# Mutating a nanobody against a bacterial four helix bundle protein

The target, a four helix bundle protein: MGDNSFKTFEDLQCWQACREVRLFIIDIVKSYPKEEKFSIVDNMKRAARSTTQNIAEGFGRFHYRENMQFCRISRGSLFELIDDLITSKDEGFISHENYQHGRDKISNALALLNGYISYLNRCIANNK

The starting nanobody: EVQLVESGGGLVQPGGSLTLSCAASGFTISDDIMAWYRQAPGKKRELVAYIFDDGDSNYMDSVKGRFTISRDNAKNSVYLQMNSLRAEDTAVYYCAKGKGLLFFVVSEKEDYWGQGTLVTVSS

Predicted complex (target, then binder):
Amino acid sequence: MGDNSFKTFEDLQCWQACREVRLFIIDIVKSYPKEEKFSIVDNMKRAARSTTQNIAEGFGRFHYRENMQFCRISRGSLFELIDDLITSKDEGFISHENYQHGRDKISNALALLNGYISYLNRCIANNK
Amino acid sequence: EVQLVESGGGLVQPGGSLTLSCAASGFTISDDIMAWYRQAPGKKRELVAYIFDDGDSNYMDSVKGRFTISRDNAKNSVYLQMNSLRAEDTAVYYCAKGKGLLFFVVSEKEDYWGQGTLVTVSS
């Protein structure tokens, strides 16, 4: 078979968008003050990893409802990162440019993830 | 052959409006999720808006309230009304389609991307 791609969570646009968010967050926190290493930096890394991990776990579930619930957890982590970026800007840890880049990446991930969640919700309704 | 042809782009000043059109041929859009993407110079193509077969729609945050996606299944066409345009909306806009899950999957061989239509917002 010439098609070597399984349809896995890696193929999902929302997962790939969250991966871009995660990579961005992991990169920008390297320049945060050292005293934040075990506070906001640790929290941001956890939330960033949660965005991709929960999409992947939901994809591995057999039921649409379980999948959607994990995707909603991922969405929650994206909003947590929005608050973390606002905090980072307010406390002077990141430039306005990096703040805007992070917001743009999260906005894209949210649009794709919300669409996928809507799709899953329609699947649940059709299966009753 | 399946085609999506975008039109309606142009040069517009900030605060202006444009309506983009996407005419589909070779298939009927009635059962598909339809979408607009855009690609600014040096940036990745990003989702702008999408509309389900029943008219339910969604938007990226930066265009919400300014852009409206719509579909006319009888004319086999999709539209993007863009109001209150800003410089950051400058991009080539692309129409896209997908059925169910496939809309949300990255295609390694996407043959349905057309040439797009260029929107330039500049004072």

The site covers the target's Asp11 to Glu20 and a helical stretch from Ser107 to Arg122. The nanobody meets it with its CDR2 and CDR3 loops and part of its framework. Numbering runs sequentially along each chain, without an antibody scheme. All structures and binding outcomes here are computed, not measured.

## Variant 1

Problem: Consider leucine in place of the binder's Val105, in CDR3. Is it worth it?

Solution: Probably, yes; a gain in binding is predicted. Valine touches only target Asp11, while the longer leucine also reaches Lys7 and Leu12, which may outweigh binder Asp61's lost hydrogen bond to target Ser107. Leu105 is carried forward.

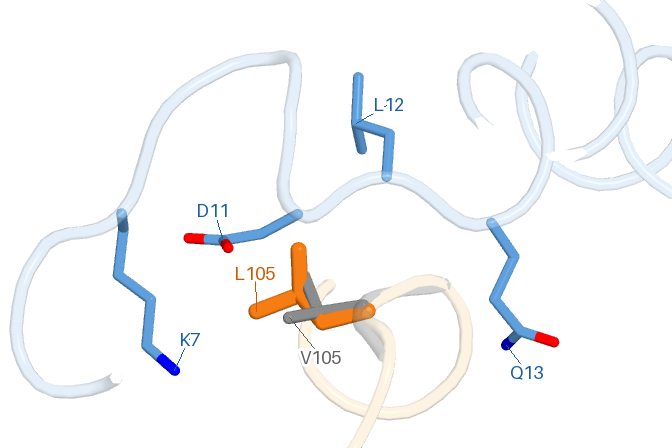
Leucine (orange) in place of Val105 (gray), with target Lys7, Asp11, Leu12 and Gln13 in blue. The close-ups each come from a single predicted structure, whose polar contacts are dashed; the text goes by what most predictions agree on, which may be fewer bonds.

## Variant 2

Problem: Is binding better with alanine in place of CDR3's Val106, or not?

Solution: Not better; it is predicted to be about unchanged. Alanine loses contact with target Gln13 and Gln16 but retains the backbone hydrogen bond with Asp11, suggesting that the backbone matters more here. Valine stays.

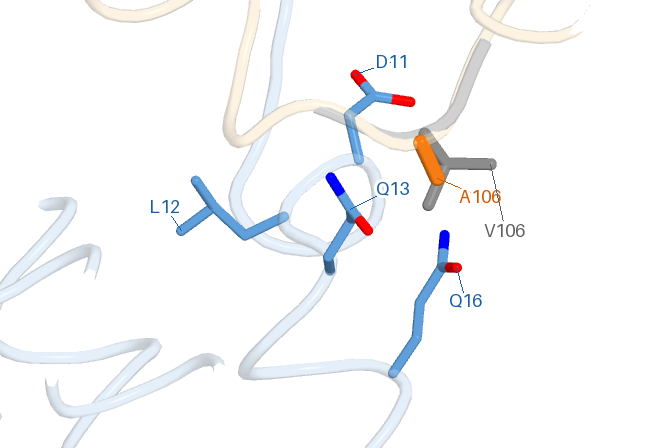
Alanine in place of Val106, with target Asp11, Gln13 and Gln16.

## Variant 3

Problem: Suppose CDR3 has leucine in place of Lys109. Is that an upgrade?

Solution: Yes, a large predicted upgrade. Lysine has no lasting contact, whereas leucine rests against target Gln13, and binder Val106 and Ser107 gain hydrogen bonds to target Asp11. The nonpolar side chain may help seat the loop. Leu109 is kept.

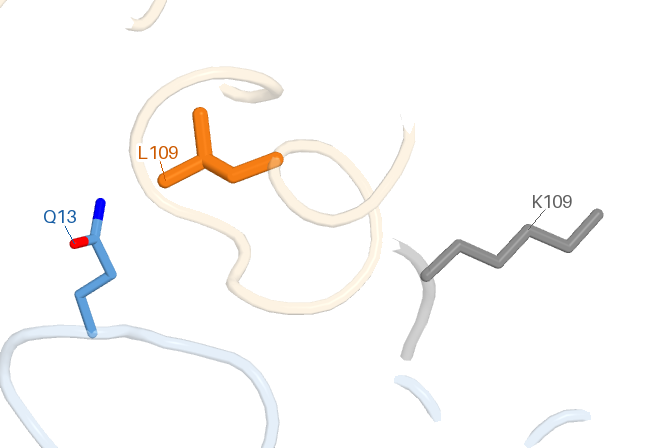
Leucine in place of Lys109 near target Gln13, with the old binder overlaid on the new pose.

## Variant 4

Problem: Does binding survive intact with valine back in place of the binder's Leu105?

Solution: No, it is predicted to weaken. Valine touches target Phe6 instead of Asp11 and Leu12. Binder Leu101 also meets Phe6, while Val106 and Ser107 lose their newly gained hydrogen bonds, suggesting a shifted loop. Leucine stays.

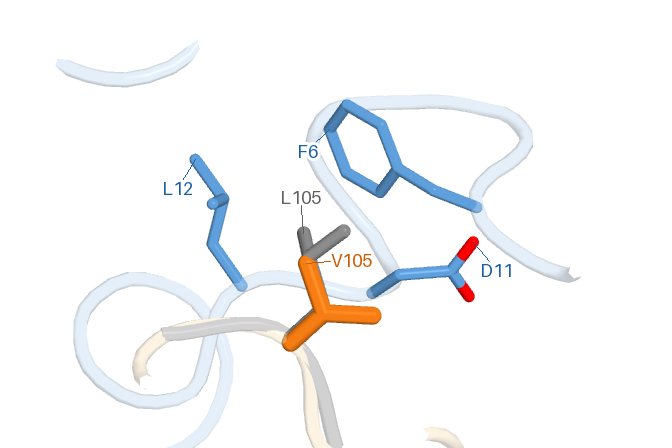
Valine in place of Leu105, with target Phe6, Asp11 and Leu12.

## Variant 5

Problem: How would leucine in place of CDR3's Phe104 change the interaction?

Solution: It is expected to weaken it greatly. Phenylalanine lies against target Gly115, Tyr116 and Tyr119 and bonds backbone to backbone with Gln13; with leucine, the binder cannot be placed reliably. Glycine, lacking a side chain, plausibly leaves a hollow suited to a flat ring.

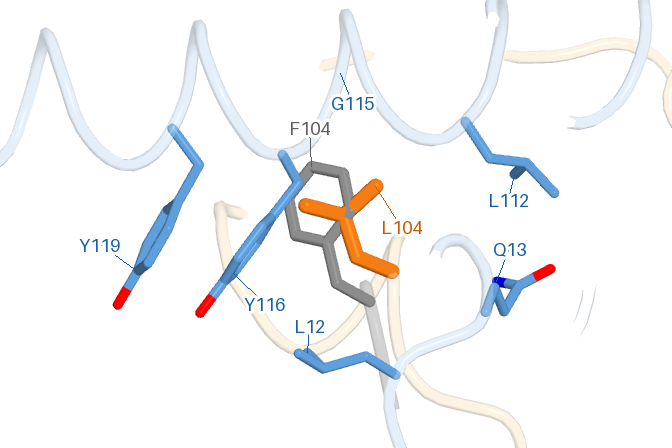
Leucine in place of Phe104, with target Gln13, Gly115, Tyr116 and Tyr119.

## Variant 6

Problem: Does threonine in place of CDR2's Phe52 strengthen or weaken the complex?

Solution: It sharply weakens the modelled complex. The ring covers target Ser118, Tyr119 and Arg122, whereas threonine, probably too short, holds no contact. Binder Asp56 also loses its salt bridge to Arg122.

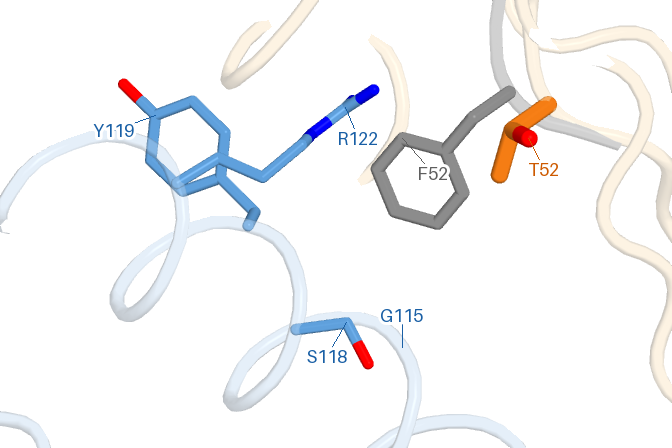
Threonine in place of Phe52, with target Ser118, Tyr119 and Arg122.

## Variant 7

Problem: Consider isoleucine in place of Gly100 and valine in place of Leu101, both in CDR3. Are they worth it?

Solution: Probably not; binding is predicted to fall steeply. Leu101 contacts target Tyr119 and Gly100 grazes it, but the variant has no dependable placement. Side chains branching near the backbone may distort the loop, though neither mutation is tested alone.

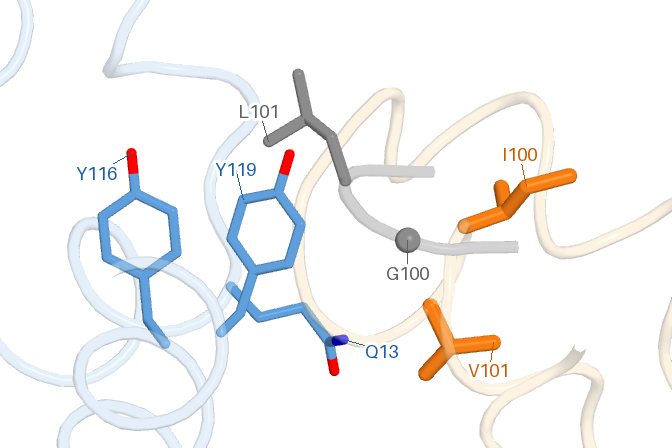
Isoleucine and valine in place of Gly100 and Leu101, overlaid on the earlier pose near target Gln13, Tyr116 and Tyr119.

## Variant 8

Problem: Is binding better with valine in place of the binder's Phe104, or not?

Solution: It is predicted to be far worse. No trustworthy bound arrangement emerges; valine presumably cannot span target Gly115, Tyr116 and Tyr119 as the ring does.

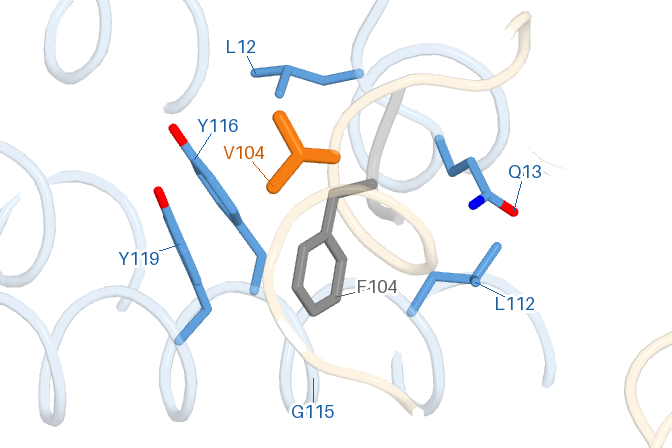
Valine in place of Phe104, with target Gly115, Tyr116 and Tyr119.

## Variant 9

Problem: Suppose the binder has methionine in place of Phe104. Is that an upgrade?

Solution: No, a large predicted downgrade. Methionine still touches target Gly115 and Tyr116 and adds backbone bonding to Gln13, but misses Tyr119. Binder Phe52 also leaves Tyr119, Lys44 loses its salt bridge to target Glu20, and Val106 loses some bonding to Asp11. A flexible hydrophobic chain seems a poor substitute for the ring.

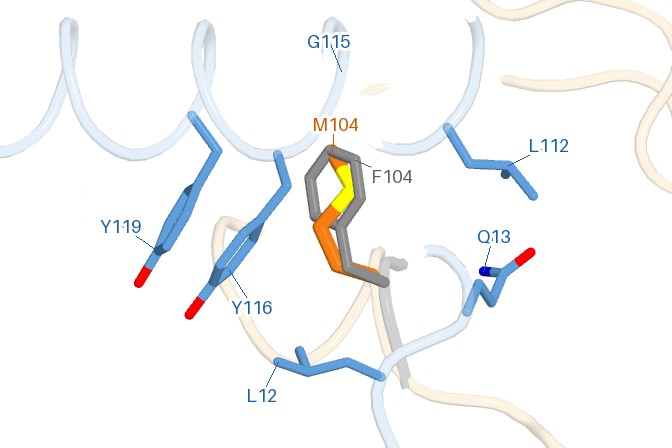
Methionine in place of Phe104, with target Gln13, Gly115, Tyr116 and Tyr119.

## Variant 10

Problem: Does binding survive intact with valine in place of the binder's Leu105 and isoleucine in place of Val106?

Solution: No, predicted binding weakens greatly. Valine again trades target Asp11 and Leu12 for Phe6. Isoleucine loses target Gln16 and some bonding to Asp11, which binder Ser107 also releases. Since Variant 4 suffers less, isoleucine probably adds to the cost.

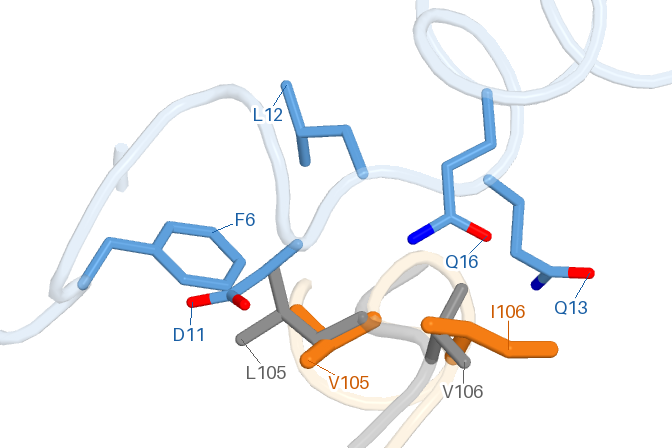
Valine and isoleucine in place of Leu105 and Val106, with target Phe6, Asp11, Leu12 and Gln16.

## Variant 11

Problem: How would alanine in place of CDR2's Asn58 change the interaction?

Solution: Little change is expected. Asparagine only brushes target Asn114 and alanine makes no stable contact, so there seems little to lose. The best design so far remains Variant 3.

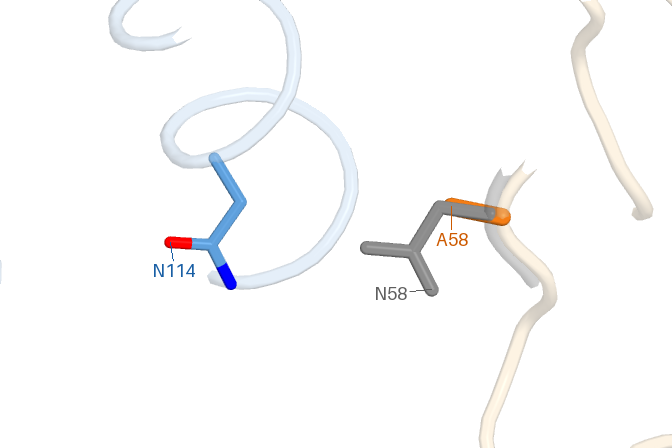
Alanine in place of Asn58, with target Asn114.

## Variant 12

Problem: Do valine in place of Phe104 and glutamine in place of Ser107, both in CDR3, strengthen or weaken the complex?

Solution: They are predicted to weaken it severely. The binder's position becomes uncertain. Its aromatic ring is gone, as is the serine hydroxyl that bonds to target Asp11. Valine alone is very costly in Variant 8, so glutamine's effect is unknown.

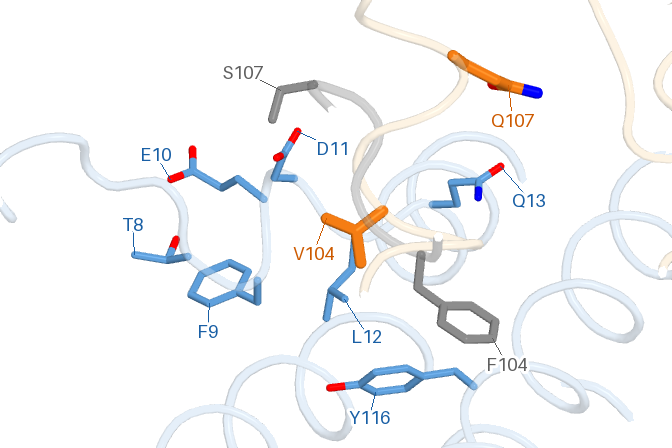
Valine and glutamine in place of binder Phe104 and Ser107, overlaid on the earlier pose near target Asp11, Gln13 and Tyr116.

## Variant 13

Problem: Consider tyrosine in place of the binder's Val106. Is it worth it?

Solution: Probably not; a large loss is predicted. Tyrosine keeps target Gln13 but loses Gln16 and some bonding to Asp11. Binder Leu47 and Leu109 part from target Ala111 and Gln13, respectively. Because alanine is tolerated in Variant 2, excess bulk is a likelier cause than losing Gln16.

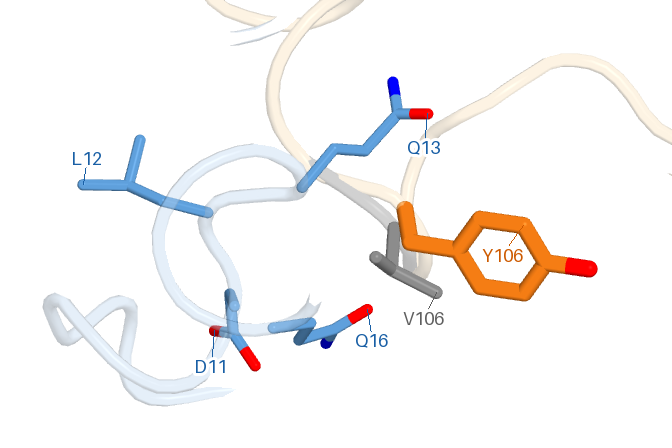
Tyrosine in place of Val106, with target Asp11, Gln13 and Gln16.

## Variant 14

Problem: Is binding better with glutamate in place of the binder's Phe52, or not?

Solution: No, computed binding is far worse. Glutamate forms a salt bridge with target Arg122, but binder Asp56 loses its own, and the ring's packing disappears. Binder Leu47 and Tyr50 also leave target Ala111 and Gly115, respectively. Another negative charge apparently cannot replace a broad nonpolar surface.

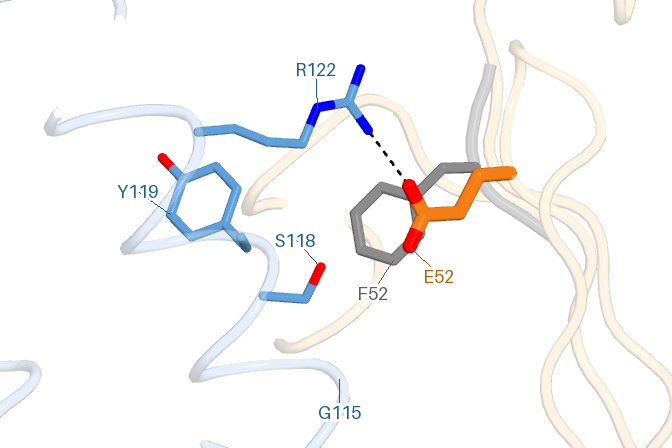
Glutamate in place of Phe52, with target Gly115, Ser118, Tyr119 and Arg122.

## Variant 15

Problem: Suppose the binder has aspartate in place of Asn58 and alanine in place of CDR3's Glu108. Is that an upgrade?

Solution: Yes, a predicted upgrade. The contacts do not explain it: neither new residue engages the target steadily, nor does the old glutamate. Binder Tyr50 even loses its hydrogen bond to target Gly115, and Leu109 its contact with Gln13. Neither mutation can be credited alone, and both join the best design so far.

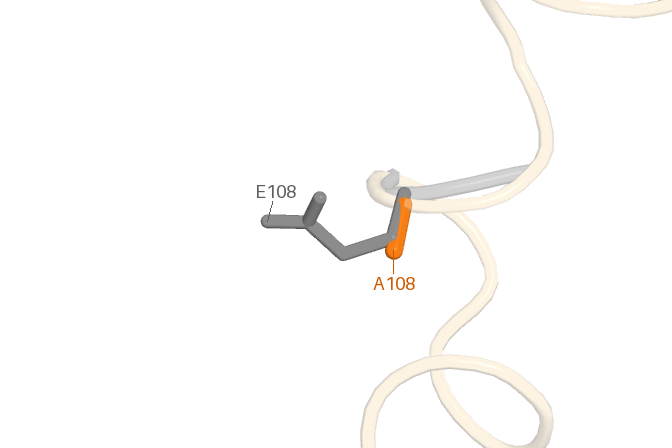
Alanine in place of Glu108, with no target residue near enough to draw.

## Variant 16

Problem: Does binding survive intact with threonine in place of CDR2's Tyr50?

Solution: No, it is predicted to drop sharply. Tyrosine lies over target Gly115, which the smaller threonine apparently cannot reach. Binder Asp58 and Leu105 gain hydrogen bonds to target Ser118 and Gln13, respectively, and Val106 gains packing against Asp11, but Val106 and Ser107 lose hydrogen bonds there.

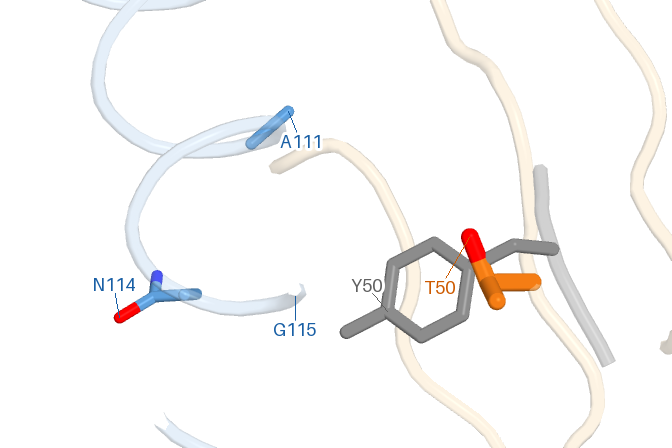
Threonine in place of Tyr50, with target Ala111, Asn114 and Gly115.

## Variant 17

Problem: How would methionine in place of the binder's Phe104 and arginine in place of Val106 change the interaction?

Solution: They are expected to weaken it greatly. No reliable complex emerges, so contacts cannot be compared. Methionine alone is very costly in Variant 9; arginine might also crowd target Gln13 and Gln16.

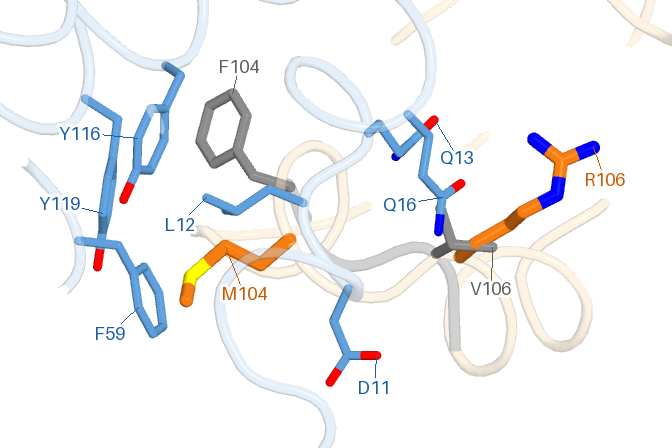
Methionine and arginine in place of Phe104 and Val106, with target Gln13, Gln16, Tyr116 and Tyr119.

## What this target wants

The best design overall is Variant 15, predicted to bind far better than the start. It carries Asp58, Leu105, Ala108 and Leu109.

Its sequence: EVQLVESGGGLVQPGGSLTLSCAASGFTISDDIMAWYRQAPGKKRELVAYIFDDGDSDYMDSVKGRFTISRDNAKNSVYLQMNSLRAEDTAVYYCAKGKGLLFFLVSALEDYWGQGTLVTVSS

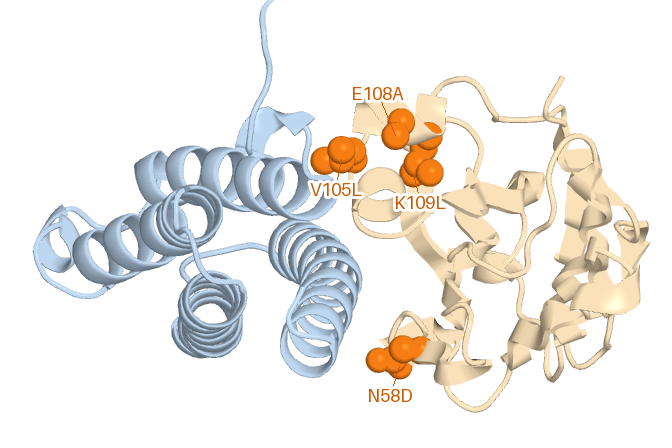
The final complex, with the target pale blue, the binder pale orange and side chains that differ from the start as orange spheres.

The predictions favor aromatic binder residues along the target helix: Tyr50 over Gly115, Phe52 across Ser118, Tyr119 and Arg122, and Phe104 against Gly115, Tyr116 and Tyr119. Around them, binder Asp54 and Asp56 pair with target Arg122, and Lys44 with Glu20, though no variant tests these charges directly.

Near target Asp11 to Gln13, they favor a CDR3 that keeps its backbone hydrogen bonds, with leucine at 105, a small residue such as valine or alanine at 106, and leucine over lysine at 109. Aspartate at 58 and alanine at 108 are favored as a pair.

They argue against replacing the rings at 50, 52 or 104 with nonaromatic side chains, enlarging position 106, or combining isoleucine at 100 with valine at 101.